# Designing a minibinder for a bacterial peptidase A2 protein

The target is a bacterial peptidase A2 domain-containing protein, possibly just one domain of it.

Target sequence: MSIEFPLRQKRTPFGLVSDPKIPVTIRLLRGDRRYYFLLDTGADFSLAPRRLAHQVGLDWEQLRASQVIGVEQRGVNARVGRLPIRVGPLDFTVRCFFVDALRTPFILGRADFLDHLILHIDPSARRIILDDIP

Starting binder: MTKKEKLLIFAVLTYLGSDDLENWKTTMEVYGEEYGLTKEAEEIFKEFSNPENDFEETLKKFLKKYVGL

Structure prediction before any mutation:
Amino acid sequence: MSIEFPLRQKRTPFGLVSDPKIPVTIRLLRGDRRYYFLLDTGADFSLAPRRLAHQVGLDWEQLRASQVIGVEQRGVNARVGRLPIRVGPLDFTVRCFFVDALRTPFILGRADFLDHLILHIDPSARRIILDDIP
Amino acid sequence: MTKKEKLLIFAVLTYLGSDDLENWKTTMEVYGEEYGLTKEAEEIFKEFSNPENDFEETLKKFLKKYVGL
């Protein structure tokens, strides 16, 4: 199965670059919301801000603590939980590090997601294709 | 600290660290709904996301309005 998204561009001081983000629907306690997650083949796991854990109904105190996703940062904690997501017509559940920092990016990593598909990023066609989805 | 003061601090911190204006819009909408500040969150988003508005002047406007500075 295959899902396509437009490949967005972002402006930088050095010109336009590809911005490989896809819309992801997340069921919050107050209703479904769409967030754009960066597709990051360099990330072992998905990443989101701590507030998202609360908004989906996870109990922060019961999530498994993790102090390091690489280099430990002062005053920054993360906890790992299972995050149900919808990408196009398909549902996934991914392990996600919820980071206790307001400025945390939204990232889809390899575990439970990118490792299970073929990712095509085609700048000339301005398309992202998630291919061979089981 | 008042709810509006907290909203402004939240908005500035998440705006400056935002990876995406659409994500920041959704972030502000959810916060506004959660804390009963939907109209305030919408106003903040519209003013800071408007490319015609200077960041510092927009911040001064809301500091005066919500904090009294």
């Amino acid at each position: 199965m295959s899902i396509e998204f437009p490949l967005r561009q972002k402006r930088t001081p050095f010109g336009l670059v590809s911005d490989p983000k896809i819309p992801v629907t997340i069921r919050l306690l107050r209703g479904d919301r769409r967030y754009y997650f960066l597709l990051d083949t360099g990330a072992d796991f998905s990443l989101a801000p701590r507030r998202l854990a609360h908004q989906v109904g996870l109990d922060w105190e019961q999530l498994r603590a993790s102090q390091v996703i690489g280099v430990e940062q002062r005053g920054v904690n993360a906890r790992v939980g299972r995050l149900p997501i919808r990408v196009g017509p398909l549902d996934f559940t991914v392990r996600c590090f919820f980071v206790d920092a307001l400025r945390t990016p939204f990232i889809l990593g390899r575990a439970d997601f990118l490792d299970h598909l073929i990712l095509h990023i085609d700048p000339s066609a301005r398309r992202i294709i998630l291919d061979d989805i089981p | 600290m008042t709810k509006k003061e907290k909203l402004l601090i939240f908005a500035v911190l998440t705006y400056l660290g935002s990876d995406d204006l659409e994500n920041w819009k959704t972030t502000m909408e959810v916060y506004g709904e959660e804390y009963g500040l939907t109209k305030e969150a919408e106003e903040i988003f519209k003013e800071f996301s408007n490319p015609e508005n200077d960041f510092e002047e927009t911040l001064k406007k809301f500091l005066k309005k919500y904090v009294g500075l």

Every structure and every effect on binding here comes from a prediction model's assessment of the interface, with nothing measured.

## Helix 2 and its neighbours

Q: Binder Val30 rests against target Leu28, Arg33 and Gln55, while binder Glu33 forms a salt bridge with target Arg33. What follows from mutating valine 30 to leucine and glutamate 33 to phenylalanine, both in helix 2?

A: The candidate is far less likely to bind, by the model, so the starting design remains the current lead. Leu30 trades target Gln55 for Arg30, which Phe33 also touches. Losing the salt bridge is a plausible cause, though the larger leucine may contribute.

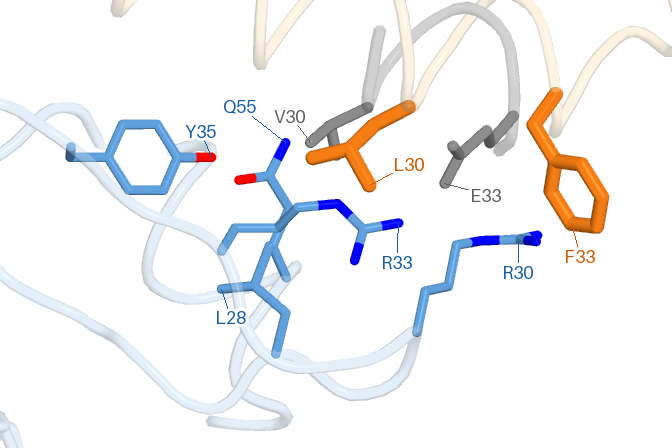
Valine 30 to leucine and glutamate 33 to phenylalanine, with old side chains gray, new ones orange, and target Leu28, Arg30, Arg33 and Gln55 blue. Only one of the repeated predictions is pictured each time, with dashes for its possible hydrogen bonds; only those that persist from model to model count as bonds in the text.

Q: Binder Thr27 in helix 2 only grazes target Tyr35 and Arg51, and binder Glu47 in helix 3 makes no lasting contact. How do threonine 27 to aspartate and glutamate 47 to aspartate fare?

A: The model finds this candidate more likely to bind, and it becomes the current lead. Asp27 lies against both target residues, hydrogen bonding to Tyr35 and forming a salt bridge with Arg51. Binder Thr14 and Tyr31 also gain contacts with that arginine. Since Asp47 stays off the target, the new carboxylate at 27 is the likelier explanation, though it is not tested alone.

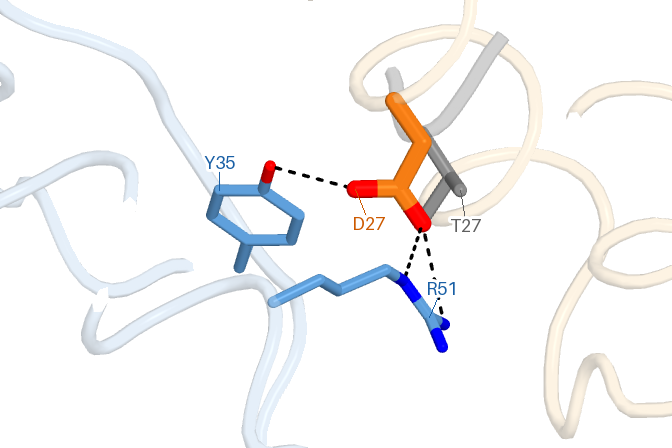
Threonine 27 to aspartate, with target Tyr35 and Arg51.

Q: Binder Ala11 in helix 1 has no steady partner, whereas Asp27 links target Tyr35 and Arg51. What about alanine 11 to methionine with aspartate 27 to phenylalanine?

A: Predicted binding is about as likely as before, and the current lead stays. Met11 finds no partner, while Phe27 gives up the polar bonds and leans on target Arg51 and Gln55. Packing by the broad ring may make up for the lost charge pair.

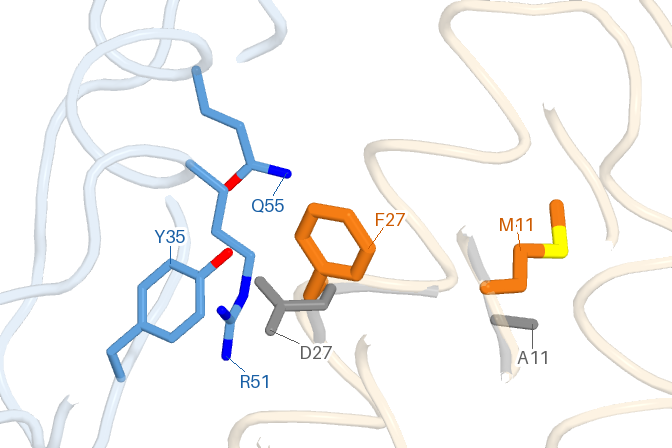
Aspartate 27 to phenylalanine and alanine 11 to methionine, with target Tyr35, Arg51 and Gln55.

Q: One turn beyond Asp27, binder Tyr31 lies against target Arg51, His54 and Gln55, hydrogen bonding to Gln55 and the Arg51 backbone. What comes of aspartate 27 to glutamine plus tyrosine 31 to isoleucine?

A: Binding becomes less likely in the model, and both mutations are dropped. Gln27 touches only target Phe106, and Ile31 only target Arg51. Binder Glu34 takes up a salt bridge with that arginine, apparently too little to replace the lost polar network.

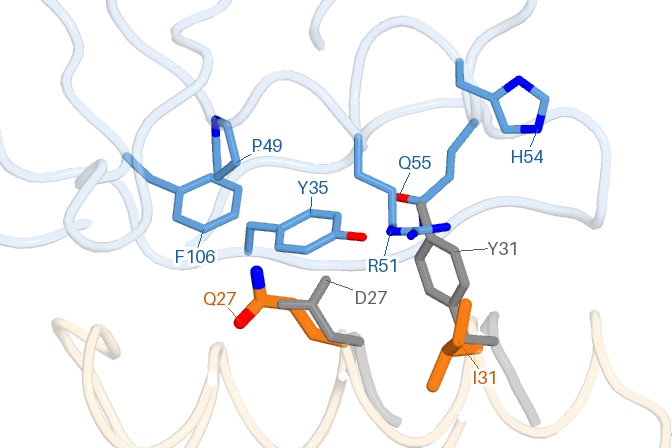
Aspartate 27 to glutamine and tyrosine 31 to isoleucine, with target Tyr35, Arg51, His54, Gln55 and Phe106.

Q: Neither binder Trp24 in helix 2 nor Thr58 in helix 4 consistently touches the target. What is the effect of tryptophan 24 to tyrosine and threonine 58 to valine?

A: This candidate is more likely to bind, by the model, and both mutations join the current lead. Neither new residue engages the target, and binder Thr14 loses touch with target Arg51, so the contacts do not explain the gain. An effect on the binder's own fold is possible.

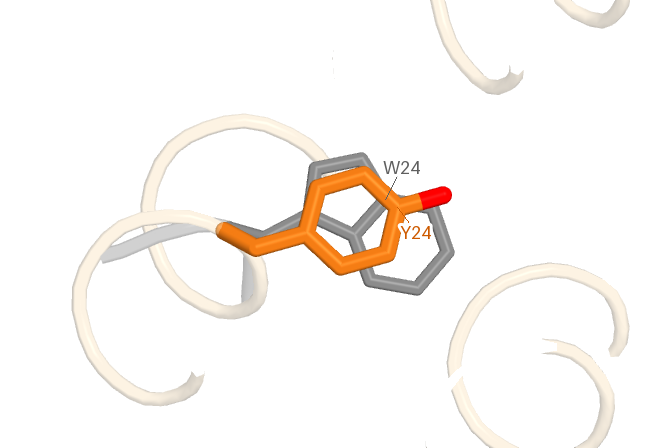
Tryptophan 24 to tyrosine, with no target residue near enough to draw.

## Around target Tyr35, Arg51 and Gln55

Q: Binder Thr26 in helix 2 touches target Arg33 and Tyr35 and hydrogen bonds to the Arg34 backbone. Binder Tyr31 still bonds to target Arg51 and Gln55. How does threonine 26 to serine fare alongside tyrosine 31 to phenylalanine?

A: The model rates the pair less likely to bind, so it is set aside. Ser26 keeps the backbone bond but loses target Arg33, and Phe31 merely brushes target Arg51 and Gln55. The missing methyl at 26, the missing hydroxyl at 31, or both could be responsible.

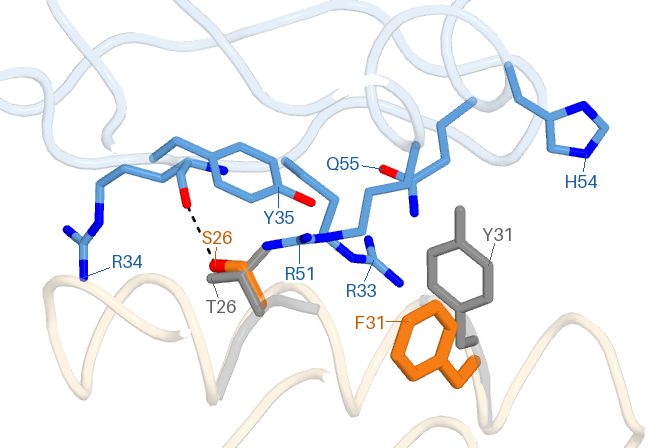
Threonine 26 to serine and tyrosine 31 to phenylalanine, with target Arg33, Arg34, Tyr35, Arg51 and Gln55.

Q: Binder Asp27 and Tyr31 both hold target Arg51. What if the mutations are aspartate 27 to leucine and tyrosine 31 to glutamate?

A: The predicted chance of binding falls sharply, and the current lead stands. Glu31 forms a salt bridge with target Arg51, while Leu27 meets target Tyr35 and Phe106. Farther away, binder Asp19 loses its hold on target Lys21, Pro105 and Phe106. Moving the acid one turn preserves a charge pair but may unsettle how the binder sits.

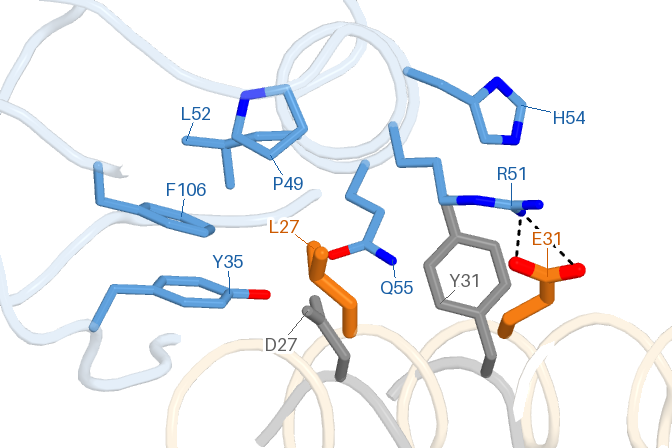
Aspartate 27 to leucine and tyrosine 31 to glutamate, with target Tyr35, Arg51, Gln55 and Phe106.

Q: Binder Glu34 in helix 2 touches target Arg30 and hydrogen bonds to His54 and Gln55, two partners it shares with binder Tyr31. What do tyrosine 31 to lysine and glutamate 34 to tryptophan do?

A: They make binding far less likely, by the model, and are discarded. The binder cannot be placed reliably, leaving no new contacts to interpret. Adding a positive charge and removing an acid near target Arg30 and Arg51 may be unfavorable, as may the tryptophan's bulk.

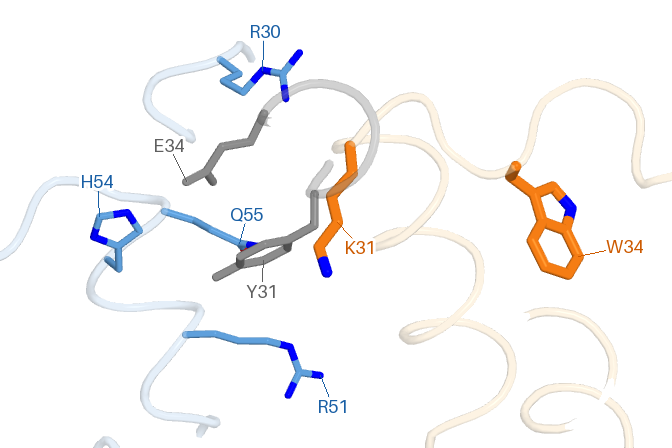
Tyrosine 31 to lysine and glutamate 34 to tryptophan, with target Arg30, Arg51, His54 and Gln55.

Q: Early in helix 2, binder Asn23 nestles among target Tyr35, Tyr36 and Phe106, hydrogen bonding to the Tyr36 backbone. What results from asparagine 23 to phenylalanine with tyrosine 31 to methionine?

A: By the model, this candidate is much less likely to bind, and it is not kept. The binder shifts: Phe23 meets target Lys21, Leu38, Pro105 and Phe106, while Met31 has no stable partner. A phenyl ring cannot reproduce the amide's hydrogen bond, which may help explain the movement.

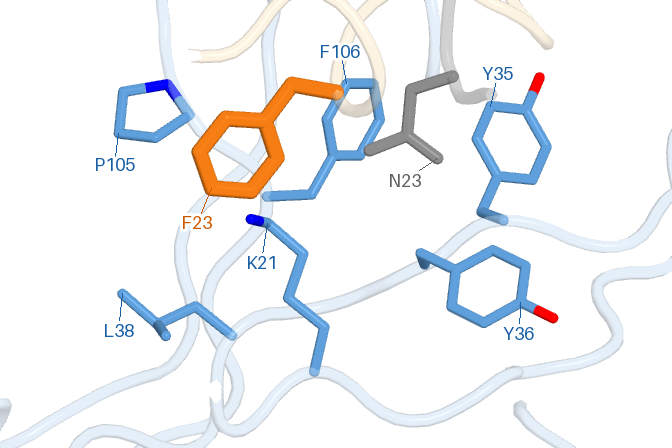
Asparagine 23 to phenylalanine, with target Lys21, Tyr35, Tyr36, Leu38, Pro105 and Phe106.

Q: Binder Phe10 in helix 1 rests on target Arg51, as does binder Tyr31. What happens with phenylalanine 10 to arginine and tyrosine 31 to phenylalanine?

A: The modelled likelihood of binding is essentially unchanged, and the current lead is retained. Neither new residue keeps a steady target contact, so the old contacts appear dispensable here. That casts suspicion on Ser26 in the earlier Phe31 candidate, without isolating it.

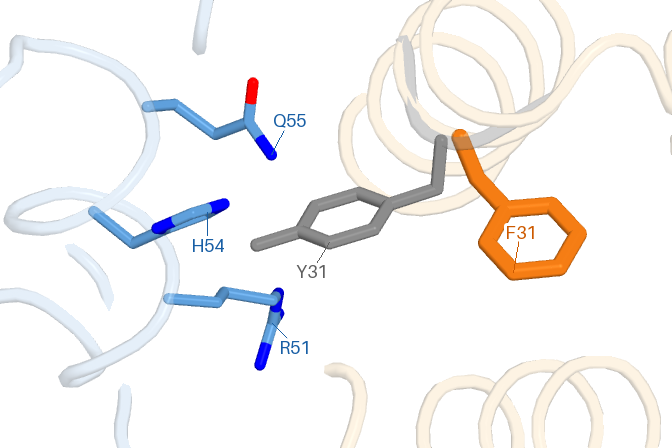
Tyrosine 31 to phenylalanine, with target Arg51, His54 and Gln55.

## The glutamates of helix 2, and helix 1

Q: In helix 2, binder Glu22 lies against target Tyr36, and binder Glu34 reaches target Arg30, His54 and Gln55. How do glutamate 22 to tyrosine and glutamate 34 to aspartate affect the design?

A: Binding is predicted to be far less likely, so neither is adopted. Tyr22 still touches target Tyr36. Asp34 pairs with target Arg30 but loses the hydrogen bonds to His54 and Gln55. Reach may matter as well as charge at 34, although removing the acid at 22 could also hurt.

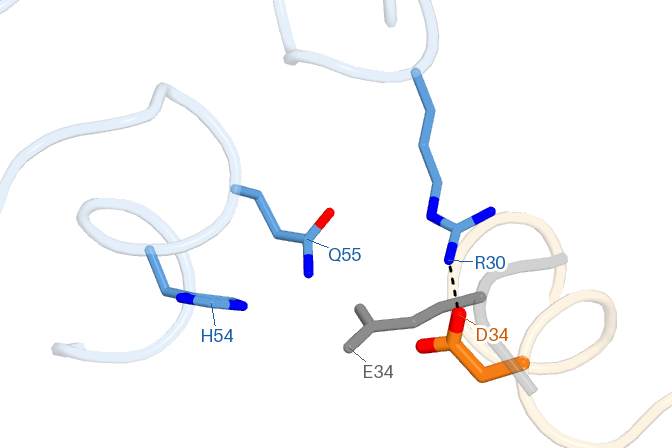
Glutamate 34 to aspartate, with target Arg30, His54 and Gln55.

Q: Binder Leu16 in helix 1 skims target Arg103, and binder Glu33 pairs with target Arg33. What about leucine 16 to alanine with glutamate 33 to asparagine?

A: The current lead stays, because the model makes this candidate far less likely to bind. Ala16 gains a backbone hydrogen bond to target Arg103, but Asn33 scarcely reaches target Arg30 or Arg33. As with Phe33, the lost salt bridge is a reasonable suspect.

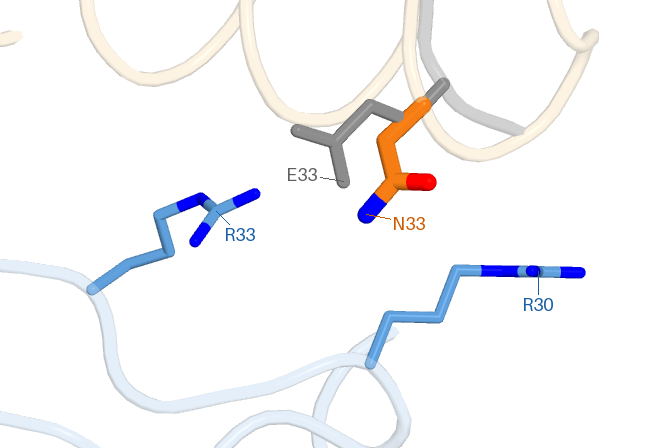
Glutamate 33 to asparagine, with target Arg30 and Arg33.

Q: Binder Leu7 in helix 1 and Asp54 in a loop have no regular target partners. What follows from leucine 7 to phenylalanine and aspartate 54 to serine?

A: The result is more likely to bind, by the model, and becomes the current lead. Both new residues stay off the target. Binder Thr14 regains target Arg51, while binder Tyr31 loses its hydrogen bond to target Gln55. These small changes offer no clear explanation.

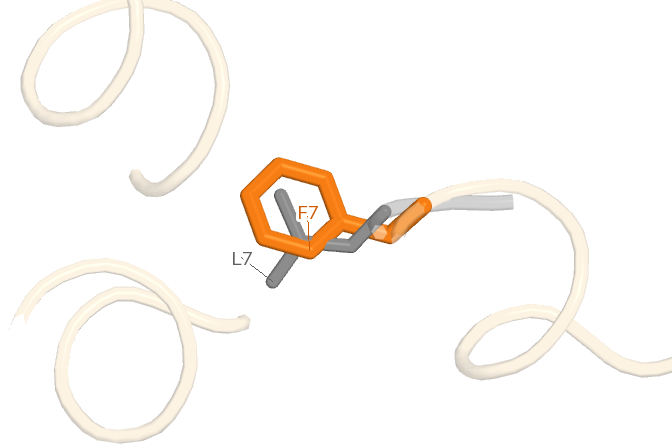
Leucine 7 to phenylalanine, with no target residue near enough to draw.

## The ends of helix 2 and the preceding loop

Q: Binder Gly17 in helix 1 lightly touches target Leu102, Arg103 and Thr104, and binder Asn23 bonds to the backbone of target Tyr36. What do glycine 17 to tyrosine and asparagine 23 to phenylalanine bring?

A: The model considers binding much less likely, and the pair is rejected. No trustworthy bound arrangement emerges. Either ring might crowd the interface, and Phe23 again removes the side chain that bonds to the target backbone.

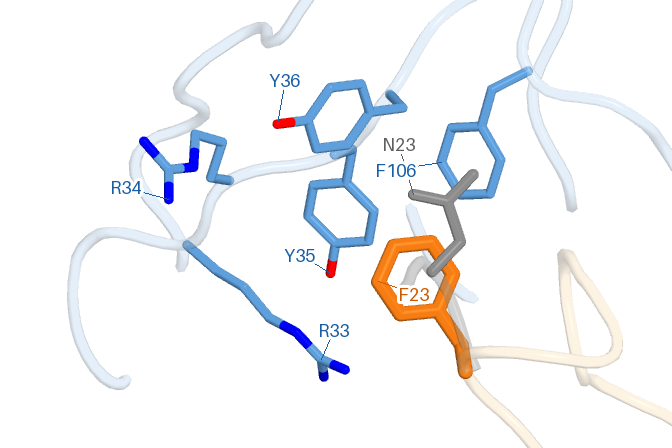
Asparagine 23 to phenylalanine, with target Tyr35, Tyr36 and Phe106.

Q: Binder Glu33 pairs with target Arg33, and binder Glu34 bonds to target His54 and Gln55. How does glutamate 33 to aspartate fare with glutamate 34 to arginine?

A: This candidate is less likely to bind in the prediction and goes no further. Asp33 switches its salt bridge to target Arg30, while Arg34 keeps a bond to target His54 but loses Gln55. The shorter acid may not reach its old partner, and a positive charge beside target Arg30 may be costly.

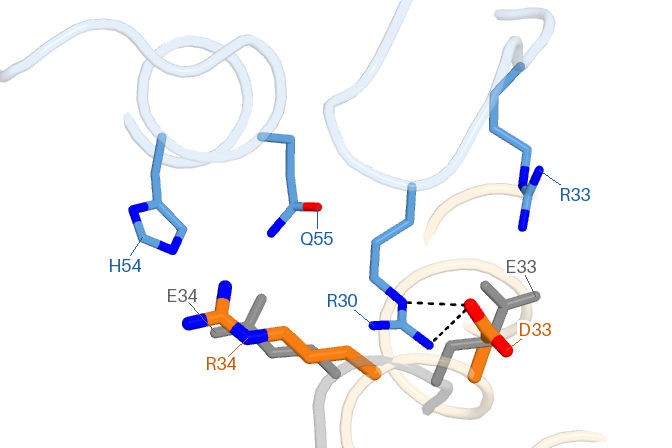
Glutamate 34 to arginine and glutamate 33 to aspartate, with target Arg30, Arg33, His54 and Gln55.

Q: In the loop before helix 2, binder Asp19 touches target Pro105 and hydrogen bonds with Lys21 and the Phe106 backbone. Binder Asp20 forms salt bridges with target Arg8 and Lys21, but sits near the target's own Asp19. What comes of aspartate 19 to isoleucine and aspartate 20 to tyrosine in the binder?

A: Binding is less likely, by the model, and the current lead holds. Ile19 rests on target Pro105 and Tyr20 on target Lys21, without the polar bonds. That loss seems to outweigh both relief from charge repulsion and a new salt bridge from binder Glu22 to target Lys21.

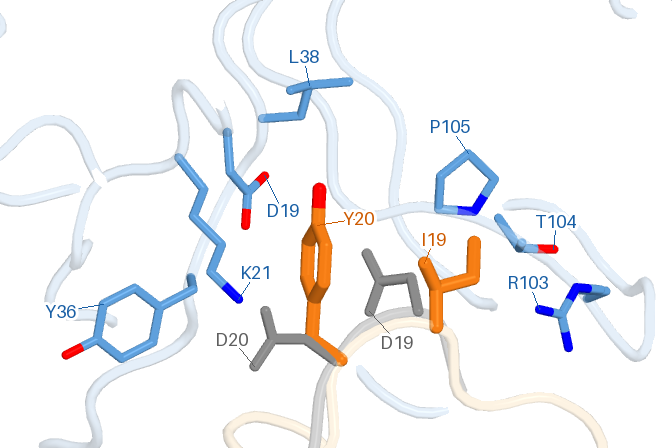
Aspartate 20 to tyrosine and aspartate 19 to isoleucine, with target Asp19, Lys21 and Pro105.

## The whole interface

The best design carries the new residues Phe7, Tyr24, Asp27, Asp47, Ser54 and Val58. By the model, it is far more likely to bind than the starting binder, and its interface is confidently predicted.

Final binder: MTKKEKFLIFAVLTYLGSDDLENYKTDMEVYGEEYGLTKEAEEIFKDFSNPENSFEEVLKKFLKKYVGL

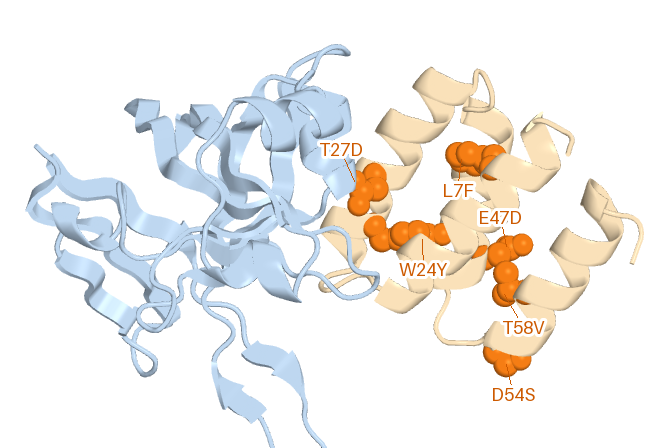
The final complex, with the target pale blue, the binder pale orange and the side chains that differ from the start as orange spheres.

The predictions favor a binder that lays an acidic helix 2 along this arginine-rich surface. Binder Asp27 pairs with target Arg51, and binder Glu33 with target Arg33, while the long side chain of binder Glu34 reaches target His54 and Gln55. They also favor compact polar residues, binder Asn23 and Thr26, for bonding to the target backbone, and aspartates at binder loop positions 19 and 20. Binder Val30 supplies nonpolar packing. Position 31 appears to prefer an aromatic ring, with tyrosine the safer choice, and phenylalanine can be tolerated at 27.

The predictions disfavor candidates that shorten or remove the acids at 33 and 34, put phenylalanine at 23, lose the ring at 31 or make the loop hydrophobic. Positions outside the interface also deserve attention, since two gains come entirely from such mutations. Because all mutations come in pairs, each single-position preference remains an inference.